The starting design is a 75-residue minibinder directed at ergosterol biosynthetic protein 28. It lays its first two helices against a largely helical, hydrophobic face of the target. All structures and binding effects described here come from computation, not from measurement.

Target sequence: MDFIKSILPPGKGILPYYMLILSVVSIGNSLQAYLTLHFSRRVYNGRFVPNPALSKTSTDGRDPEDRTDKLVPARNPQDPKAADQLTPLAGRLFGTWTLITCIVRCYAAYHLHIGPVYNIAIWTYVVALGHFASELFIFKSMSFGVPQLFPFCLATAALIWMPTVREYYVEFN

Starting design: GIIDILDFLIEILKALKEILKEIIEKDDDDDDVDKIIFAMLIFVIEYEIDQLKALKSIISDGDDDDDDFIDDIFN

Co-folded model of the target and the binder:
Amino acid sequence: MDFIKSILPPGKGILPYYMLILSVVSIGNSLQAYLTLHFSRRVYNGRFVPNPALSKTSTDGRDPEDRTDKLVPARNPQDPKAADQLTPLAGRLFGTWTLITCIVRCYAAYHLHIGPVYNIAIWTYVVALGHFASELFIFKSMSFGVPQLFPFCLATAALIWMPTVREYYVEFN
Amino acid sequence: GIIDILDFLIEILKALKEILKEIIEKDDDDDDVDKIIFAMLIFVIEYEIDQLKALKSIISDGDDDDDDFIDDIFN
Repeated sequence: MDFIKSILPPGKGILPYYMLILSVVSIGNSLQAYLTLHFSRRVYNGRFVPNPALSKTSTDGRDPEDRTDKLVPARNPQDPKAADQLTPLAGRLFGTWTLITCIVRCYAAYHLHIGPVYNIAIWTYVVALGHFASELFIFKSMSFGVPQLFPFCLATAALIWMPTVREYYVEFN
Repeated sequence: GIIDILDFLIEILKALKEILKEIIEKDDDDDDVDKIIFAMLIFVIEYEIDQLKALKSIISDGDDDDDDFIDDIFN
């Protein structure tokens, strides 16, 4: 307890605690993604079937998947061929992204007075929101549920909050 | 090991939760927005603690670590 208190962000307001707490959560999520697919499959729960068009070989020397997807969203999620897209490699890539994000946000929690640091932390939430929005609405790797809405809402909240209160925190642009 | 790292993260999250509760109790401001944000953060912490405990269970089932498990049950 006393050690944890001694290393807390010394700055004003509650934004540093918001960022620090979400950074610790992100470390936990990164470990989850590396150690098991159980939780990652709940986040990336979209169902997919093999794309019959992928059998074509590109005539221009390009990778066939550059022109069409290997897997497409299942029209019927109950299709016996339908499966999620999660592999151990995909889980580790998600975990690695989560880890770099938590490093950025952890540093930012202690340096919110520095404008470029504040701005790069905002960008991590832009990237997060963009990722979840595109996977929900474009790529269909996600369906609406608590595991998808939770990070979506947290990123959206940060993108409203951080620009609104920037002048309160930043001292050196 | 891995179990020790997960226990460390859980203890950090518990400590952060208690510190947030102290901050709320010491802050006599009647700012409802701050109270909502603190409640949300406590919920996030409790959710992640549960997720990390579930991860420990998944790993322990695959890695029979019975002595620490028995102690955890009775503590």

On the binder's first helix, I12 and L13 rest on target V24, I19 lies among target M1, I4, K5 and L8, and E22 forms a salt bridge with target K5. On the second helix, L41 and I45 meet target I21, while F43, V44 and Y47 gather around target F150. Farther along, binder Q51, A54, L55 and I58 cover target F39.

## Candidate 1: L13M, L20E, I59N

The predicted outcome for L13M, L20E and I59N is a loss of affinity. Originally, binder L13 meets target V24, binder L20 meets target I21, and binder I59 grazes target L35. The new sequence cannot be placed reliably on the target, so its contacts are unknown. Putting a charged glutamate against an isoleucine is a plausible cause, although the three replacements cannot be separated.

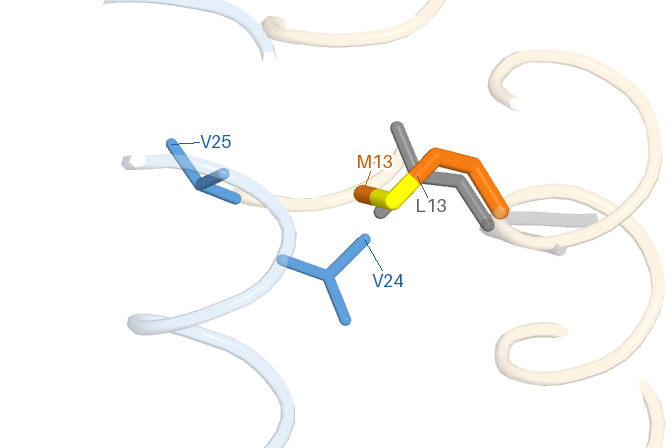
Binder L13M beside target V24 and V25, with the old side chain in gray, the new one in orange and target residues in blue. Each close-up shows one of several predicted models, with close polar atoms joined by dashes; only those that persist from model to model count as bonds in the text.

## Candidate 2: I12V, E18V, I19W

It would seem that I12V, E18V and I19W leave predicted affinity about where it was. The shorter V12 only brushes target V24, and V18 keeps the contact with target M1. W19 retains target K5 and L8 but trades M1 and I4 for Y17. Gains and losses may offset each other, and the starting design is kept.

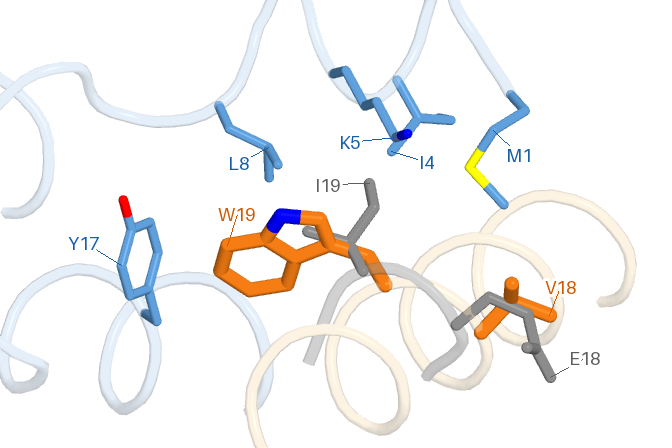
Binder I19W and E18V with target M1, I4, K5, L8 and Y17.

## Candidate 3: F43A

The F43A variant is computed to bind much as before. Removing the ring leaves only a glancing contact with target F150, which suggests that the aromatic pairing contributes little in this setting. The replacement is not carried forward.

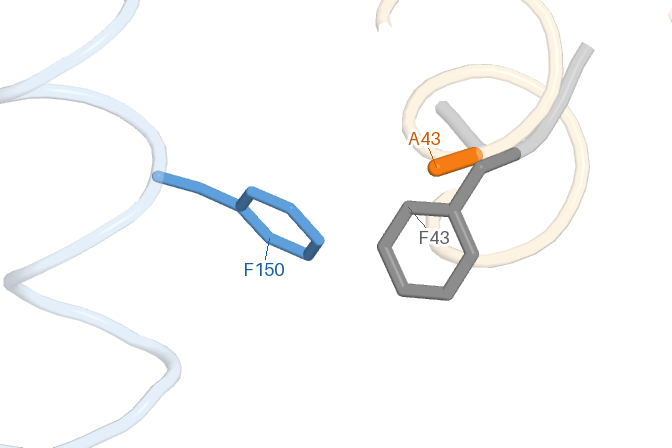
Binder F43A beside target F150.

## Candidate 4: S60E

For S60E, the prediction is essentially no change in affinity. Neither serine nor glutamate makes a lasting target contact from this site late in the second helix, so the added charge has no evident partner. Serine stays.

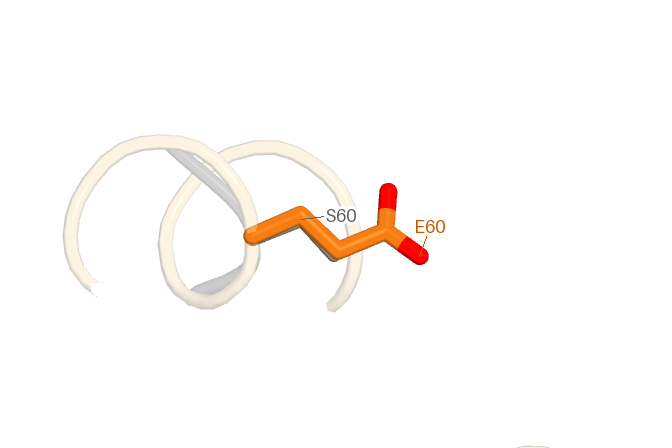
Binder S60E, with no target residue near enough to draw.

## Candidate 5: K53A

K53A appears to leave modelled affinity about level. This second-helix lysine has no stable contact with the target, nor does the alanine, so there is probably little to lose. The starting design remains the best design so far.

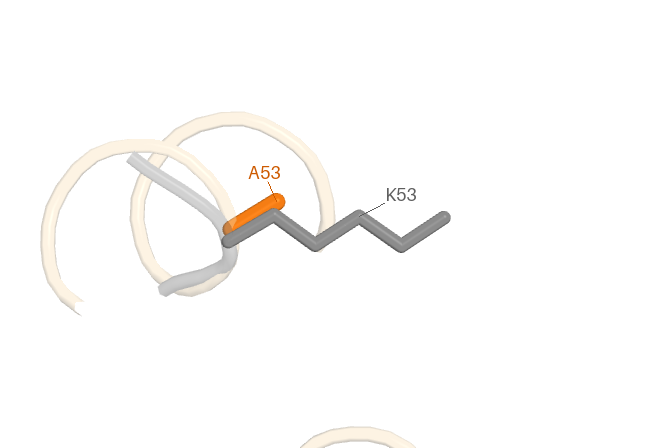
Binder K53A, with no target residue within drawing range.

## Candidate 6: L13M, F38M, L55I

With L13M, F38M and L55I, the design is predicted to bind worse. M13 still reaches target V24, but M38 gives up the phenylalanine's contact with target I14. I55 holds target Q32 and F39 while losing L35, and neighbouring binder A54 comes away from target F39. Thinner packing at both ends of the second helix may explain the loss, even though every new side chain is hydrophobic. None is kept.

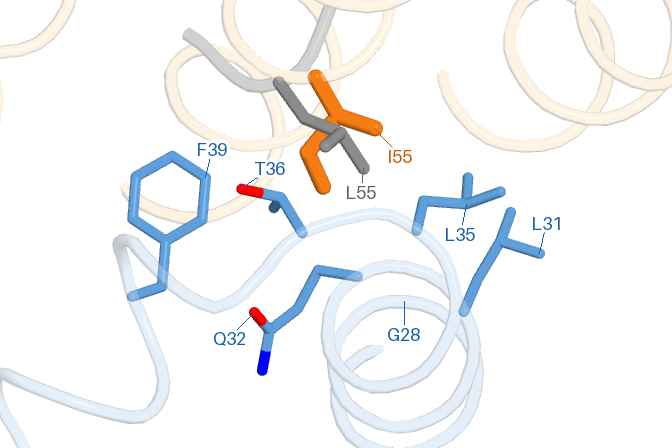
Binder L55I among target G28, L31, Q32, L35, T36 and F39.

## Candidate 7: I2T, L16Y, E48S

The computed result of I2T, L16Y and E48S is a loss of affinity. Beforehand, binder I2 lies on target L35, E48 lies on target V25, and L16 lightly touches target I4, L8, L20, I21 and V24. No dependable binding arrangement emerges afterward. Tyrosine may be too large or polar for that hydrophobic cluster, and the other two replacements may remove useful packing. The set is discarded.

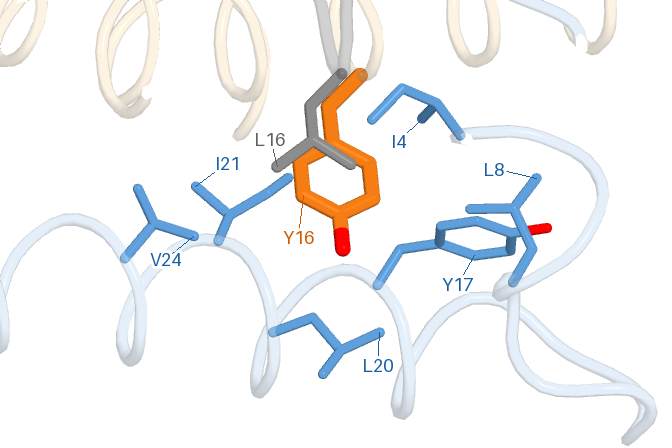
Binder L16Y amid target I4, L8, Y17, L20, I21 and V24.

## Candidate 8: I42S, V44D, D66L

It would seem that I42S, V44D and D66L leave predicted affinity higher. Of these, only position 44 touches the target consistently, and its partner shifts from F150 to L154. Elsewhere, binder D34 gains target I14, L41 gains target L22, and E48 forms a hydrogen bond to the backbone of target N29.

An aspartate against leucine is not an obvious chemical match, and those same three gains appear in candidate 2 without a net benefit. The contacts therefore leave the improvement unexplained. All three replacements enter the best design so far.

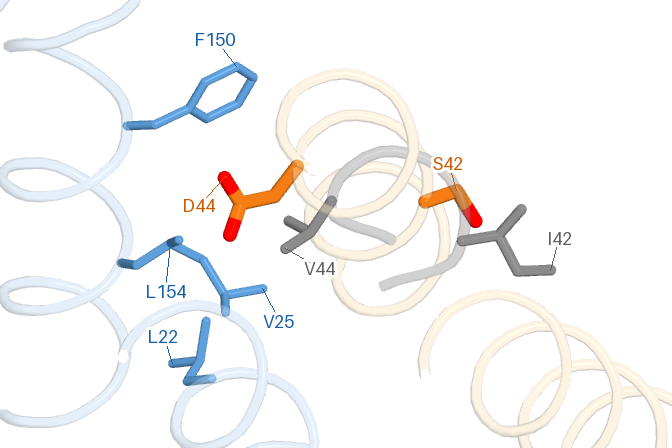
Binder V44D and I42S with target L22, V25, F150 and L154.

## Candidate 9: I5K, I45N, L66V

The I5K, I45N and L66V variant is predicted to bind far worse, and it has no reliable placement on the target. In the parent, binder I5 skims target L31, I45 sits against target I21, and L66 has no persistent contact. Asparagine at 45 is a reasonable suspect, because an isoleucine side chain offers its amide no hydrogen-bond partner. The new lysine may add to the cost. Candidate 8 stands.

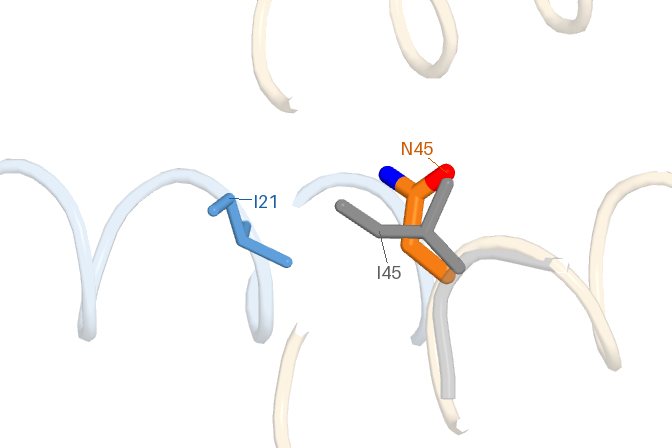
Binder I45N beside target I21.

## Candidate 10: I19M, M40Y, D44N

For I19M, M40Y and D44N, the expected outcome is reduced affinity. M19 keeps target L8 but loses M1 and K5. Binder positions 40 and 44 both leave target L154, with Y40 meeting target Y18 and N44 meeting target L22. Binder F38 gains a contact, but I12, L16 and Y47 each lose one. The disturbance seems to spread across both helices, and the replacements are dropped.

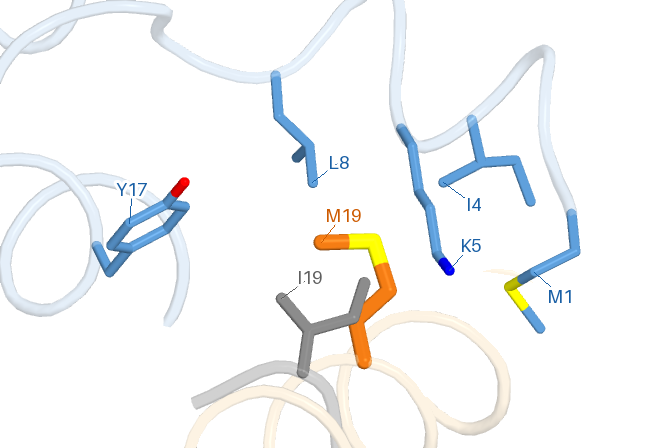
Binder I19M with target M1, I4, K5, L8 and Y17.

## Candidate 11: I12D, I23A, I45S

I12D, I23A and I45S appear to lower modelled affinity. D12 meets target I4 in place of V24, A23 still touches target Y17, and S45 scarcely reaches target I21. Removing three isoleucines probably sacrifices too much nonpolar surface. A polar residue at 45 again accompanies a loss, though never in isolation, and candidate 8 is retained.

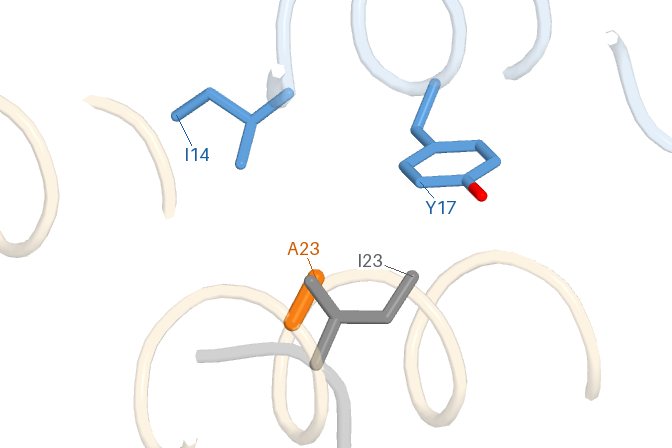
Binder I23A near target I14 and Y17.

## Candidate 12: F43A

Built this time on candidate 8, the F43A variant is predicted to bind better. Alanine maintains the contact with target F150, which binder D44 now also reaches. Binder M40 gains target C153 and I19 gains target Y17, although the salt bridge from binder E22 to target K5 and a hydrogen bond from binder Q51 to target Q32 disappear.

The same replacement is neutral in candidate 3, so its effect depends on the surrounding sequence. Perhaps the smaller side chain lets the helix settle more favourably once aspartate is its neighbour. F43A is carried forward.

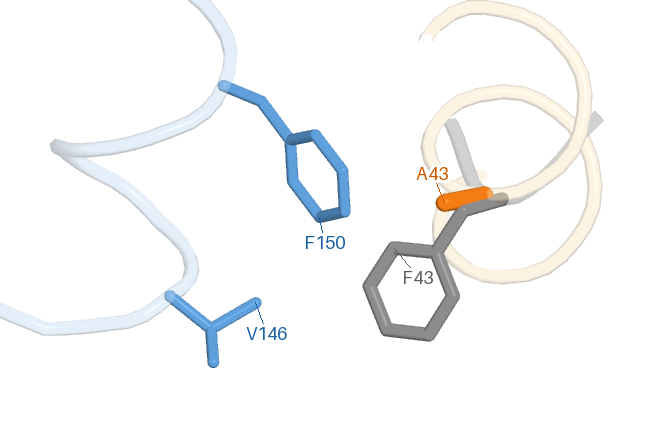
Binder F43A with target V146 and F150.

## Candidate 13: D50S

The prediction for D50S is no appreciable change in affinity. Although it lies on the second helix, position 50 does not engage the target steadily with either side chain, which probably explains the tolerance. Aspartate remains.

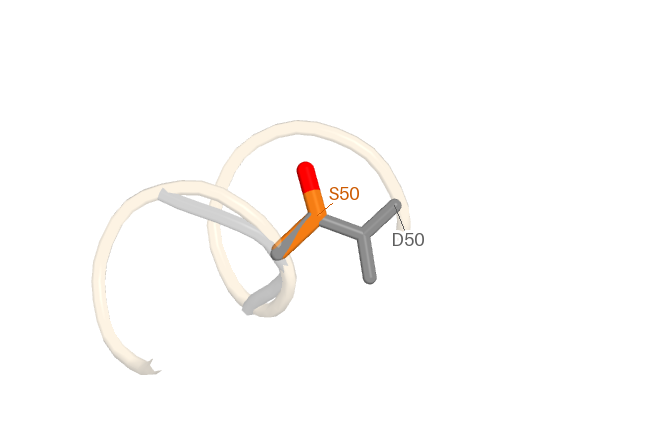
Binder D50S, with no target residue close enough to show.

## Candidate 14: L13I, E22R, K26N

It would seem that L13I, E22R and K26N raise computed affinity. Where leucine meets only target V24, I13 spans V24 and V25. Isoleucine branches closer to the backbone, a shape that may suit these adjacent valines. Positions 22 and 26 have no lasting contact before or after.

Binder F8, L20 and L52 also gain target F3, I21 and G28, respectively. Meanwhile, binder A15 and I70 lose contacts, and E48 loses a hydrogen bond to target Q32. Position 13 offers the most direct explanation but is not tested alone. All three replacements join the best design so far.

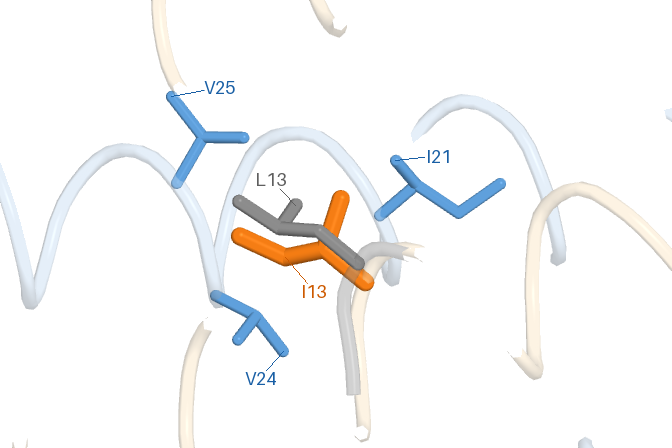
Binder L13I beside target I21, V24 and V25.

## Candidate 15: I13L, S60E, D72E

With I13L, S60E and D72E, the design is expected to bind worse. Restoring leucine loses target V25, and binder L20 parts from target I21, while the A15 contact and E48 hydrogen bond return. Neither new glutamate makes a stable contact, and S60E alone is neutral in the starting design. This partial reversal strengthens the case for isoleucine at 13. Candidate 14 is kept.

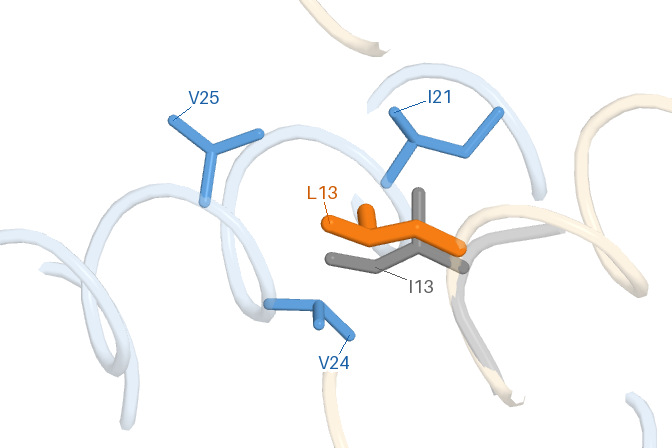
Binder I13L beside target I21, V24 and V25.

## Candidate 16: I24V, D28P, F69A

I24V, D28P and F69A appear to leave predicted affinity much the same. Shortening binder I24 loosens its contact with target I14, apparently at little cost. Position 28 in a loop and position 69 in the third helix have no regular target partner in either version. These replacements are not adopted.

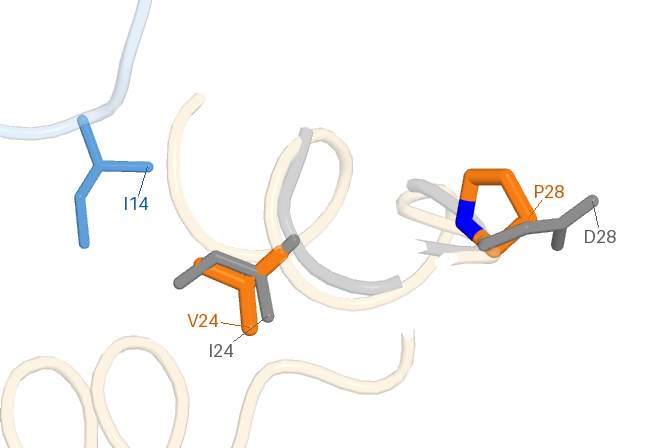
Binder I24V and D28P with target I14.

## Candidate 17: D7Q, E46D, D61N

The D7Q, E46D and D61N variant is modelled as binding worse. None of these sites on the first two helices holds a target contact before or after, so contacts do not explain the loss. Altered charge, or aspartate's weaker tendency to form helices compared with glutamate, could act indirectly. The set is left out.

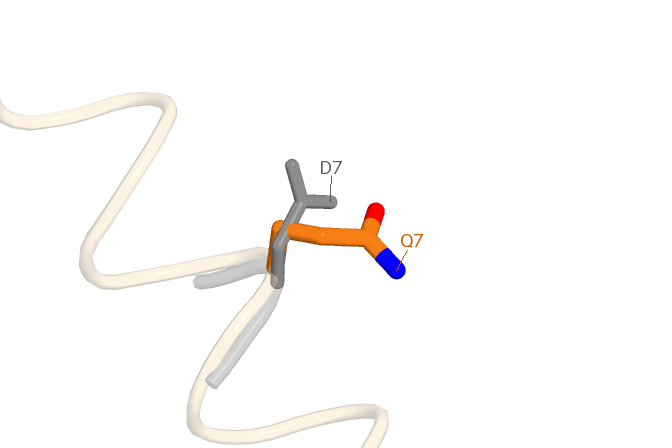
Binder D7Q, with no target residue near enough to appear.

## What the predictions favor

Candidate 14 is the best design overall, with a confidently modelled interface and far better predicted binding than the start. It carries L13I, E22R, K26N, I42S, F43A, V44D and D66L.

Final design: GIIDILDFLIEIIKALKEILKRIIENDDDDDDVDKIIFAMLSADIEYEIDQLKALKSIISDGDDDLDDFIDDIFN

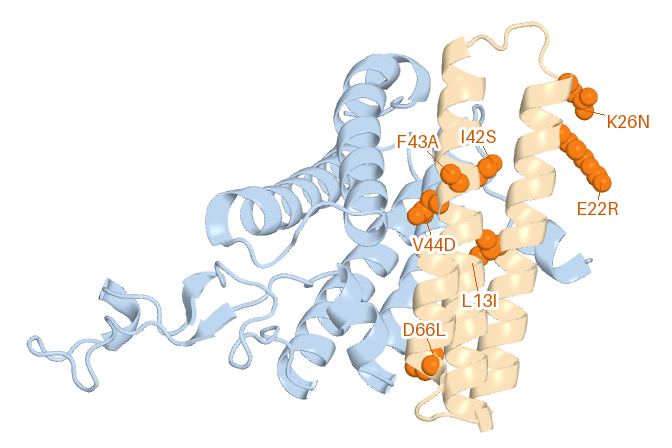
The whole final complex, with the target in pale blue, the binder in pale orange and side chains that differ from the start as orange spheres.

The predictions favor a broad, mostly nonpolar face built from two helices. On the first, binder I12, I13, L16, I19 and L20 supply aliphatic side chains to the target surface running from F3 to V25, with isoleucine the apparent preference at 13. On the second, hydrophobic L41 and I45 cover target I21, M40 reaches target C153, L154 and A157, and L55 and I58 cover target F39. Around target F150, the favored combination is aromatic Y47, small A43 and acidic D44, the last supported only together with its companion replacements.

The grouped results argue against polar or charged residues at binder positions 12, 20 and 45, and against tyrosine at 16 or 40, without proving any one responsible. Positions 50, 53 and 60 tolerate the single replacements tried, but changes away from the interface can still lower predicted affinity. Overall, this target appears to reward well-fitted hydrophobic packing more than added bulk or any particular salt bridge or hydrogen bond.